Side-chain choices in a minibinder against a DUF4176 protein

The target is a DUF4176 domain-containing protein from Eubacteriales.

Target sequence: MRGMNAMKEEKFLPLGSVIIVKGSVKKLVLIGRGVVAIFKGEQKYFDYVACTYPEGLIGENVLYLNHEDIEEVIQKGFQDEDDFRMQKSLKEHLDGLLKIENES

Starting binder sequence: PLEKTIIELKNYVIVVEVDEDGDIVVSVFAKDNLDVVLLHTIFRKGQEEDAEMYVEMFKEAFQ

All structures and outcomes here are predictions from a computer model, and real binding may differ.

What happens when the binder's threonine 41 changes to tryptophan and methionine 57 to phenylalanine? Thr41, on the fourth strand, hydrogen-bonds to the backbone of target Val62 and touches Leu63, while Met57, on the helix, lies against target Lys26 and Thr52. The pair is computed to be strongly unfavorable relative to the starting design, which remains the running best. No reliable complex emerges. Either ring may crowd its site, but their effects cannot be separated.

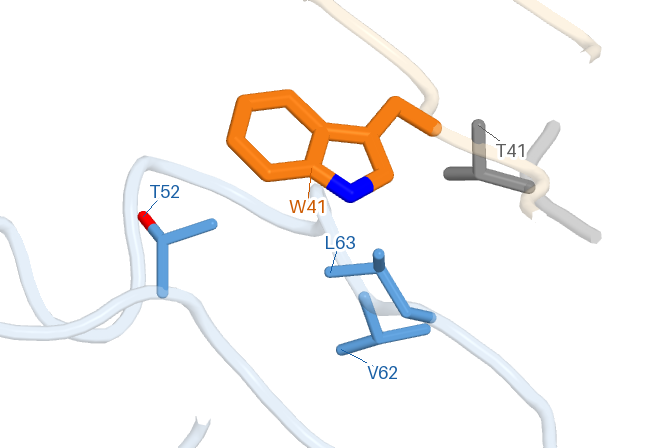
Threonine 41 to tryptophan, with the old side chain in gray, the new in orange, and target Thr52, Val62 and Leu63 in blue. Throughout, dashed lines are the polar contacts of just the one model drawn; only those that persist from model to model count as bonds in the text.

How does the binder fare with valine 28 to leucine and alanine 61 to asparagine? Val28, on the third strand, has no lasting target contact, while Ala61, on the helix, shares a backbone hydrogen bond with target Val25 and touches Lys26. This round is computed to be unfavorable. The binder's placement becomes uncertain, so contacts offer no explanation.

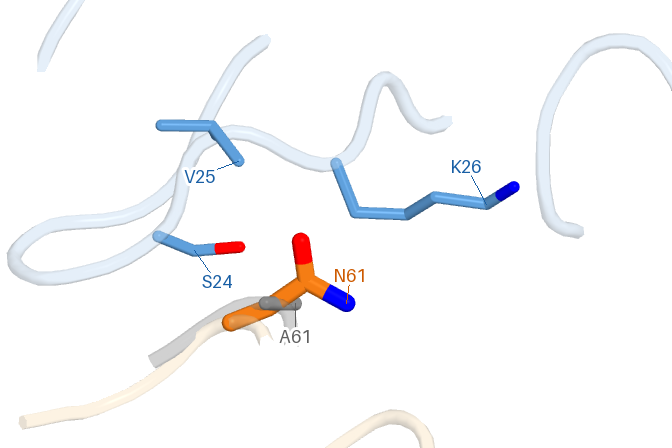
Alanine 61 to asparagine, with target Ser24, Val25 and Lys26.

What does arginine 44 to lysine do alone? Arg44, in a binder loop, forms a salt bridge with target Glu60. The substitution is computed to be about neutral and is not kept. Lysine retains the positive charge but makes no consistent contact, which suggests that the bridge contributes little.

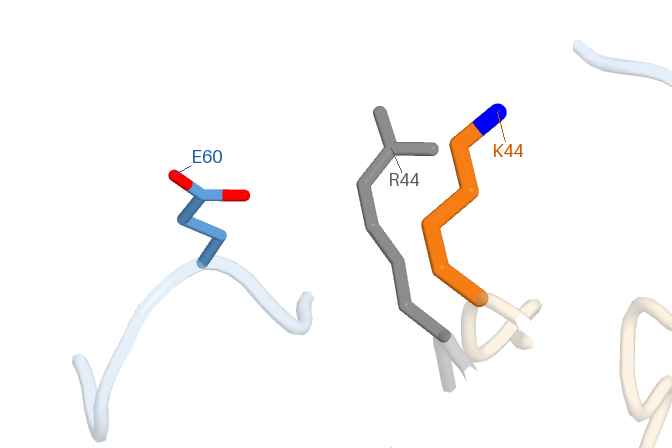
Arginine 44 to lysine, with target Glu60.

What about isoleucine 42 to leucine, arginine 44 to leucine and methionine 57 to glutamine? The backbone of binder Ile42, on the fourth strand, hydrogen-bonds to target Asn61; Arg44 pairs with target Glu60, and Met57 touches target Lys26 and Thr52. Together the substitutions are computed to be highly unfavorable, and no dependable binding mode results. Losing isoleucine's preference for strands or methionine's nonpolar packing could contribute.

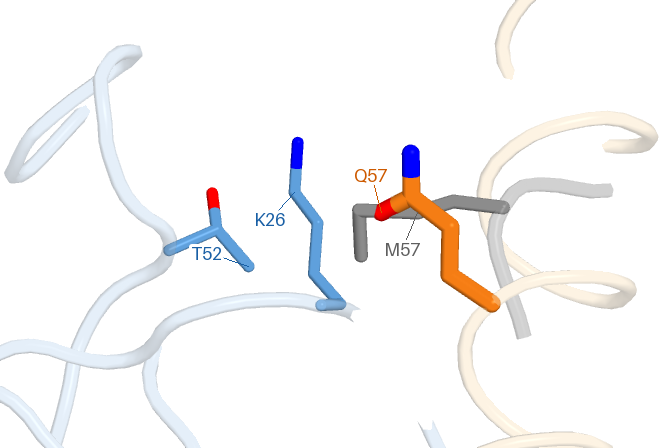
Methionine 57 to glutamine, with target Lys26 and Thr52.

What follows from arginine 44 to phenylalanine with glutamine 63 to glycine? Binder Arg44 has its salt bridge to target Glu60, and Gln63, at the binder's end, bonds backbone to backbone with target Gly23. The outcome is computed to be strongly unfavorable. The complex is poorly defined; a flexible glycine might loosen the terminal bond, though the phenylalanine could equally be responsible.

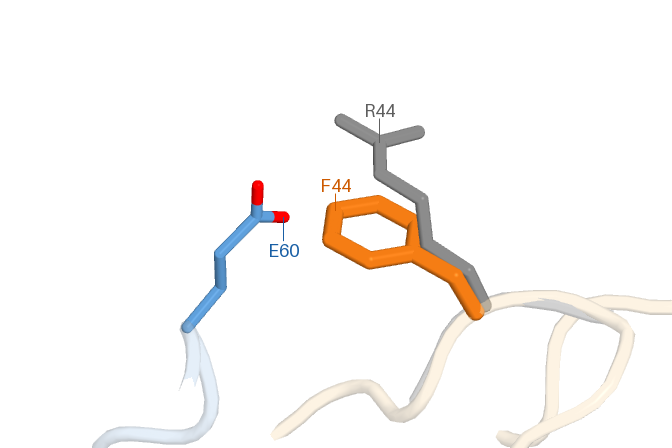
Arginine 44 to phenylalanine, overlaid on the earlier design's pose, with target Glu60.

Does lysine 4 to leucine make a difference? Lys4, on the binder's first strand, has no regular partner on the target. Its replacement is computed to leave things much the same and is set aside. Leucine finds no partner either, probably explaining the lack of effect.

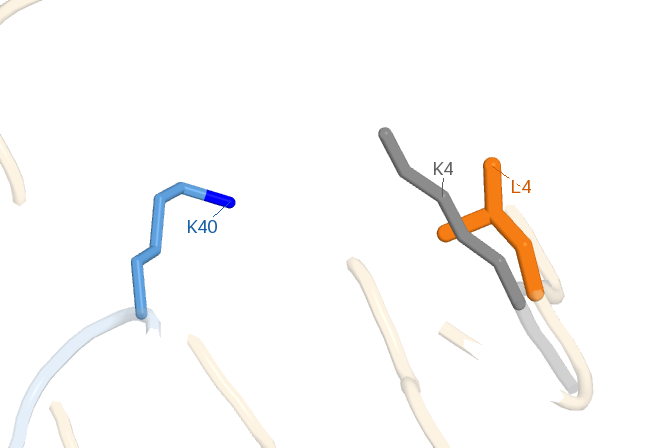
Lysine 4 to leucine, with target Lys40.

How do serine 27 to leucine, leucine 38 to isoleucine and glutamine 63 to tyrosine work out? Ser27, on the binder's third strand, grazes target Phe39; Leu38, on the fourth, rests against target Asp69; and Gln63 has its backbone bond to target Gly23. The combination is computed to be unfavorable. Without a trustworthy structure, it is unclear whether added bulk or altered branching matters.

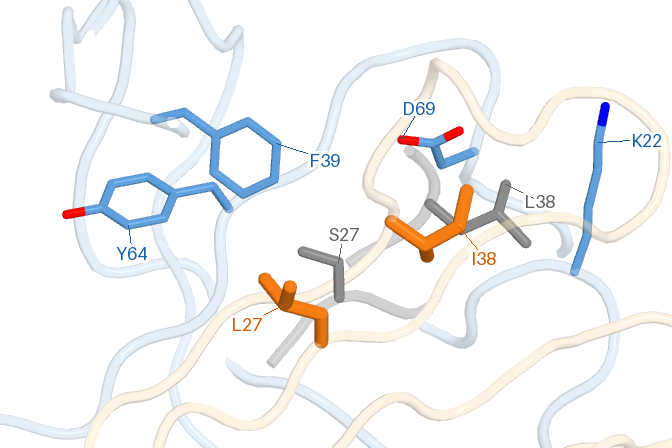
Leucine 38 to isoleucine and serine 27 to leucine, with target Lys22, Phe39, Tyr64 and Asp69.

What comes of glutamate 17 to glutamine plus alanine 61 to aspartate? Glu17, on the binder's second strand, has no stable target contact here, while Ala61 meets target Val25 and Lys26. These substitutions are computed to be unfavorable. One removes a negative charge and the other adds one, but the predicted complex is too uncertain to implicate either.

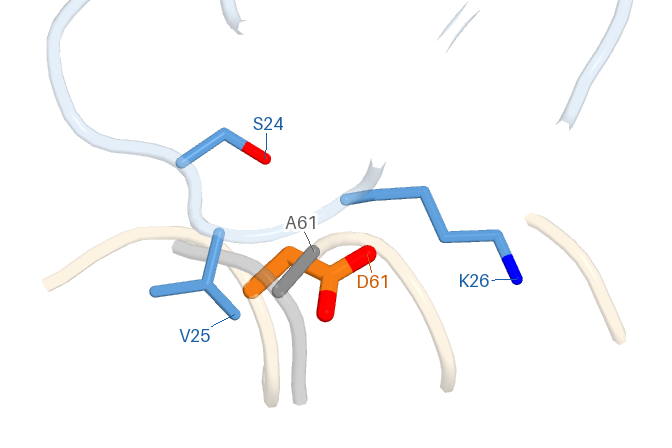
Alanine 61 to aspartate, with target Ser24, Val25 and Lys26.

What is the effect of tyrosine 12 to leucine, leucine 39 to histidine and histidine 40 to phenylalanine? Tyr12, on the binder's second strand, touches target Gly23. On the fourth strand, Leu39 sits against target Val21 and Leu65, and His40 contacts target Phe39, Phe46 and Tyr64, pairing with the backbone of Tyr64. The round is computed to be unfavorable, and the binder has no clear position. A polar histidine facing aliphatic side chains is one plausible cause.

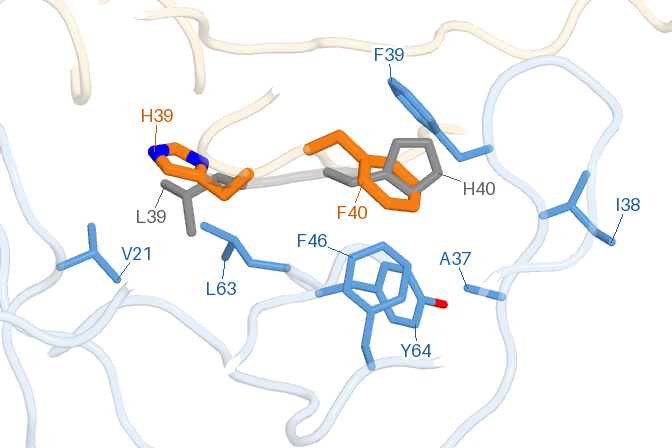
Histidine 40 to phenylalanine and leucine 39 to histidine, with target residues including Val21, Phe39, Phe46 and Tyr64.

And phenylalanine 58 to isoleucine with glutamine 63 to phenylalanine? Phe58 reaches from the binder's helix to target Leu63, and binder Gln63 bonds to the backbone of target Gly23. The result is computed to be unfavorable. No convincing arrangement is predicted; the shorter isoleucine may cover target Leu63 less well, but it is not tested alone.

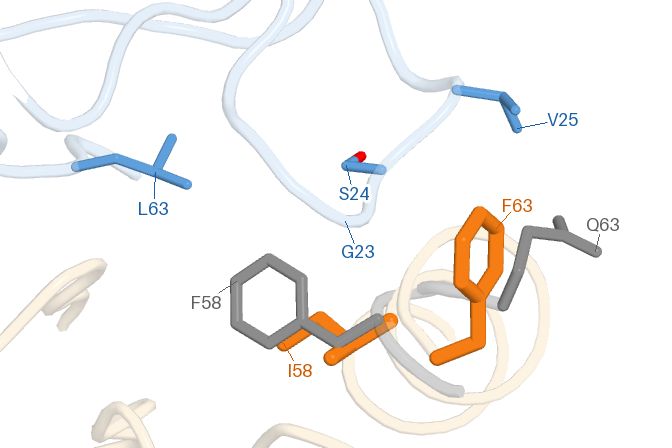
Glutamine 63 to phenylalanine and phenylalanine 58 to isoleucine, with target Gly23, Ser24, Val25 and Leu63.

How does the design respond to leucine 39 to tyrosine, methionine 57 to aspartate and phenylalanine 62 to asparagine? Binder Leu39 touches target Val21 and Leu65, Met57 touches target Lys26 and Thr52, and Phe62, just past the helix, covers target Val21, Gly23 and Ser24. The set is computed to be very unfavorable. The docking is unreliable, perhaps because three nonpolar contact residues become more polar at once.

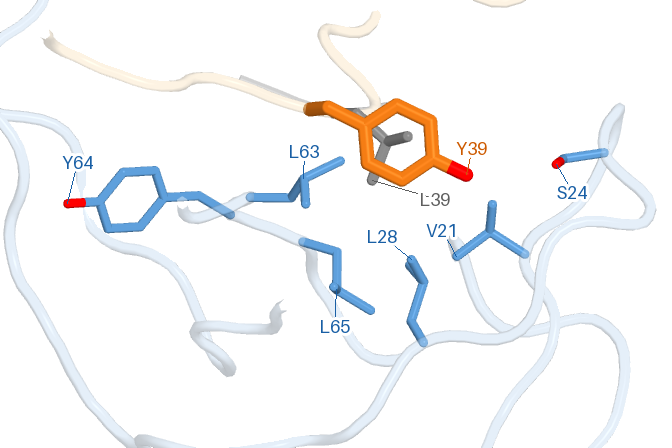
Leucine 39 to tyrosine, with target residues including Val21, Leu28, Leu63 and Leu65.

What about leucine 38 to methionine alongside leucine 39 to asparagine? The first of these binder leucines contacts target Asp69, the second target Val21 and Leu65. This pair is computed to be unfavorable, so the starting design is still the running best. The interface cannot be read with confidence, but a small polar amide probably suits that hydrophobic patch poorly.

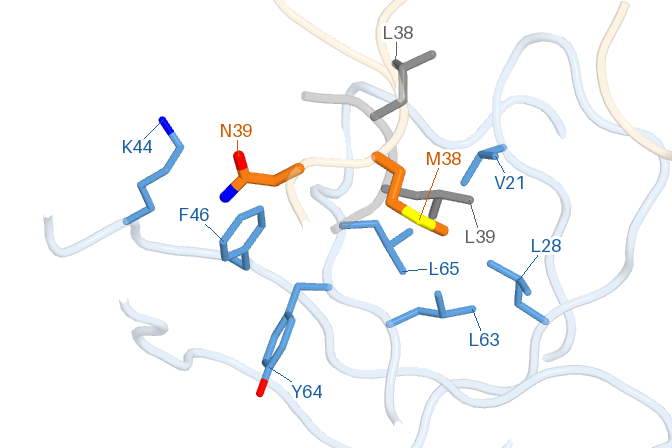
Leucine 38 to methionine and leucine 39 to asparagine, overlaid on the earlier design's pose, with target residues including Val21, Phe46 and Leu65.

What happens with valine 36 to asparagine and arginine 44 to lysine? Both lie in binder loops, Val36 just brushing target Asp69 and Arg44 pairing with target Glu60. The round is computed to be strongly favorable, and both substitutions enter the running best. Asn36 hydrogen-bonds to target Asp69, while Lys44 has no steady partner. Binder Thr41 loses its bond to target Val62, and Ala61 its contact with target Lys26. Since the lysine alone is neutral, the gain probably comes from asparagine, whose amide can donate a hydrogen bond as valine's side chain cannot.

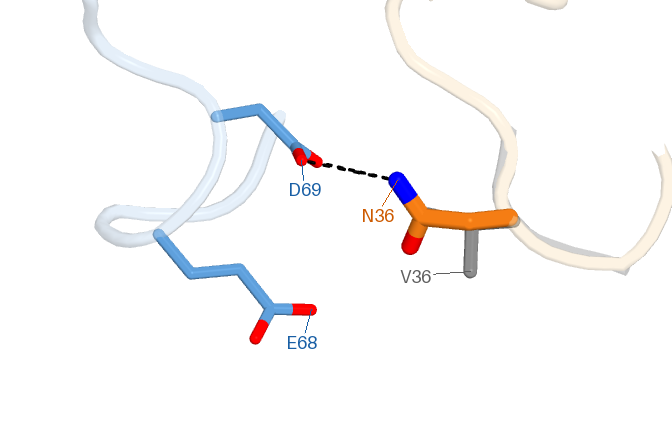
Valine 36 to asparagine, with target Glu68 and Asp69.

How do valine 37 to proline, histidine 40 to methionine and alanine 61 to aspartate compare? In the running best, loop residue Val37 touches target Phe39 and Phe46. Binder His40 touches those two and target Tyr64, and bonds to the backbones of target Ile38 and Tyr64; Ala61 pairs with the backbone of target Val25. The trio is computed to be favorable and is carried forward.

Binder Pro37 lies against target Lys44 and Phe46, and Met40 keeps the contacts with target Phe46 and Tyr64, including the backbone bond. Binder Asp61 hydrogen-bonds to target Ser24 and the Val25 backbone. Elsewhere, binder Glu17 and Asp19 reach target Phe39, and Glu17 forms a salt bridge with target Lys40. Binder Phe29 leaves target Phe39, Thr41 leaves target Leu63, and Asn36 loses its bond to target Asp69. A stiffer loop, a flexible nonpolar chain among aromatic rings and new polar bonds may each help, but none can be singled out.

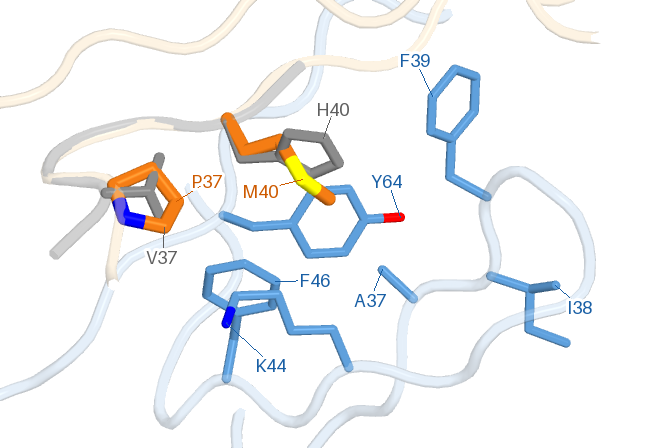
Histidine 40 to methionine and valine 37 to proline, with target residues including Phe39, Lys44, Phe46 and Tyr64.

What does leucine 39 to tryptophan do? Binder Leu39 now nestles among target Val21, Leu63 and Leu65. This single substitution is computed to be strongly unfavorable. No credible complex is predicted, and since tryptophan is also hydrophobic, its size and shape are the likely problem.

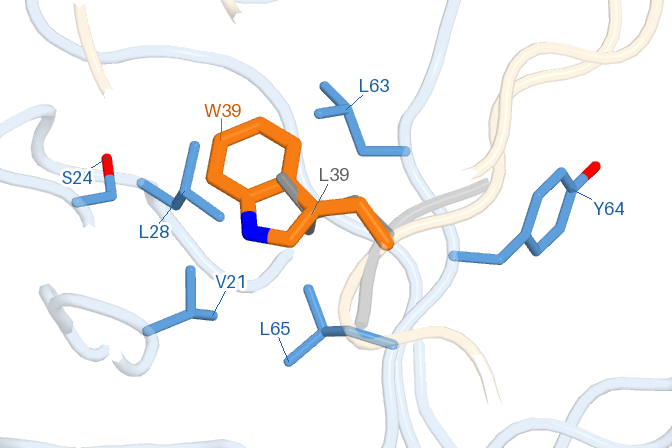
Leucine 39 to tryptophan, with target residues including Val21, Leu63 and Leu65.

How about aspartate 61 to tyrosine? Binder Asp61 hydrogen-bonds to target Ser24 and the backbone of Val25. The exchange is computed to be roughly neutral, and aspartate stays. Tyr61 pairs backbones with target Val25 and leans on Lys26; binder Asp23 gains contact with target Phe39, while Met57 leaves target Thr52. One set of contacts seems to make up for the other.

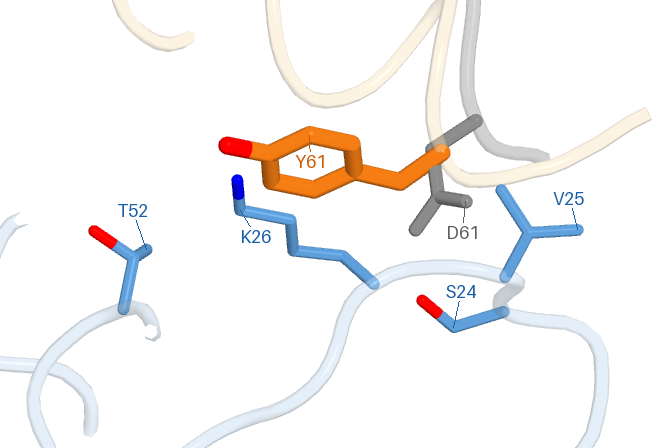
Aspartate 61 to tyrosine, with target Ser24, Val25, Lys26 and Thr52.

What follows from valine 25 to glutamine? The binder's Val25, on its third strand, touches target Phe39. The substitution is computed to be favorable and joins the running best. Gln25 still meets that ring, now joined by binder Asp23. Binder Thr41 regains its bond to target Val62 and its contact with Leu63, while binder Ile42 loses contact with target Tyr64. The longer, unbranched stem of glutamine may let the sheet settle more comfortably on the target.

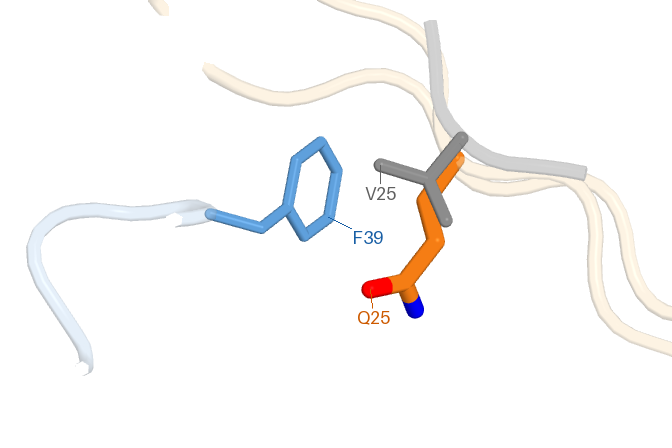
Valine 25 to glutamine, with target Phe39.

Does glutamine 47 to tyrosine matter? Gln47, in a binder loop, hydrogen-bonds to target Asn61. The round is computed to make little difference, and glutamine is retained. Tyrosine has no persistent contact, so that hydrogen bond appears dispensable.

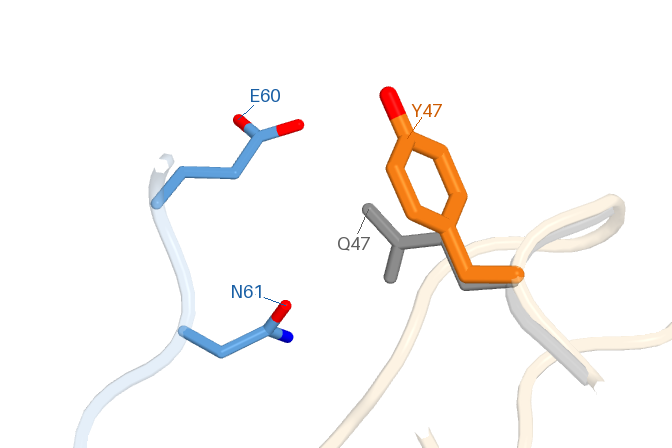
Glutamine 47 to tyrosine, with target Glu60 and Asn61.

What comes of proline 1 to phenylalanine with glutamine 25 to tryptophan? Binder Pro1 makes no sustained target contact, and Gln25 rests on target Phe39. The pair is computed to be highly unfavorable and is dropped. Phe1 reaches target Lys40 and Trp25 touches target Ile38 and Phe39, but binder Asp23 and Ile42 both lose contact with Phe39. Tryptophan may displace its neighbors, although the phenylalanine could also play a part.

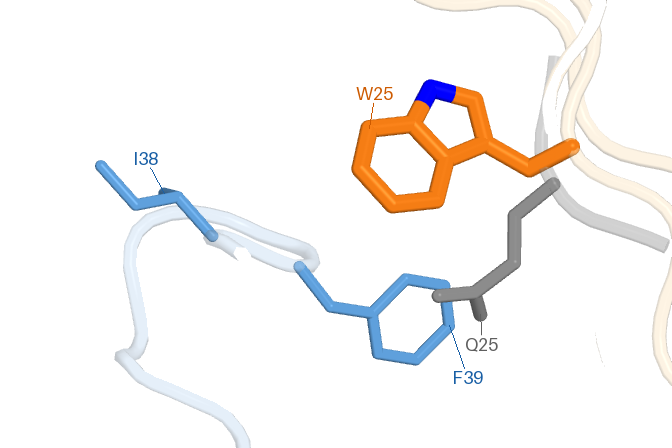
Glutamine 25 to tryptophan, with target Ile38 and Phe39.

Which design ranks highest overall? It combines valine 25 to glutamine, valine 36 to asparagine, valine 37 to proline, histidine 40 to methionine, arginine 44 to lysine and alanine 61 to aspartate. It is computed to be far more favorable than the start, with a confidently predicted interface.

Its sequence: PLEKTIIELKNYVIVVEVDEDGDIQVSVFAKDNLDNPLLMTIFKKGQEEDAEMYVEMFKEDFQ

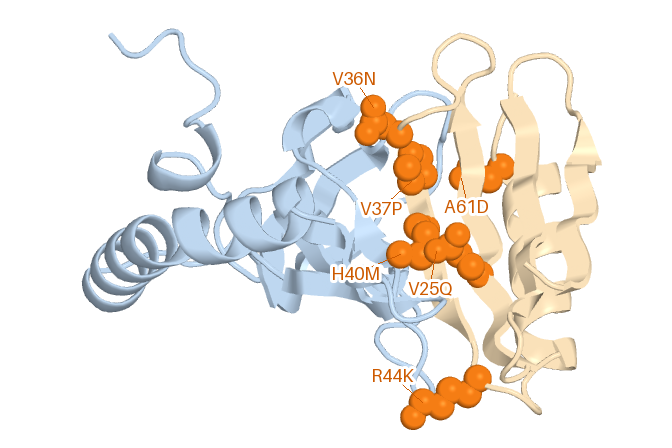
The whole final complex, with the target in pale blue, the binder in pale orange and side chains that differ from the start as orange spheres.

What does this target want from a binder? The predictions favor a fourth strand that hydrogen-bonds along target Asn61 to Tyr64. In the best design it offers leucine at 39 to target Val21 and Leu65, methionine at 40 to target Phe46 and Tyr64, threonine at 41 to the target's Val62 backbone, and isoleucine at 42 to target Phe39. Binder Tyr54, Met57, Phe58 and Phe62 add aromatic and nonpolar cover around target Leu63, Thr52 and Val21.

The predictions also favor glutamine over valine at binder position 25, sharing target Phe39 with its neighbors, and asparagine at 36, although its hydrogen bond does not persist. Pro37, Met40 and Asp61 are supported as a group; aspartate at 61 also appears in an unfavorable pair, and tyrosine serves about as well in the later design. Binder positions 4, 44 and 47 tolerate the single substitutions tried.

The clearest thing to avoid is tryptophan at binder position 39. More tentatively, because they come only in combinations, the predictions disfavor polar residues at 39 or 57, tryptophan at 25 or 41, and replacements of Phe58, Phe62 or Gln63.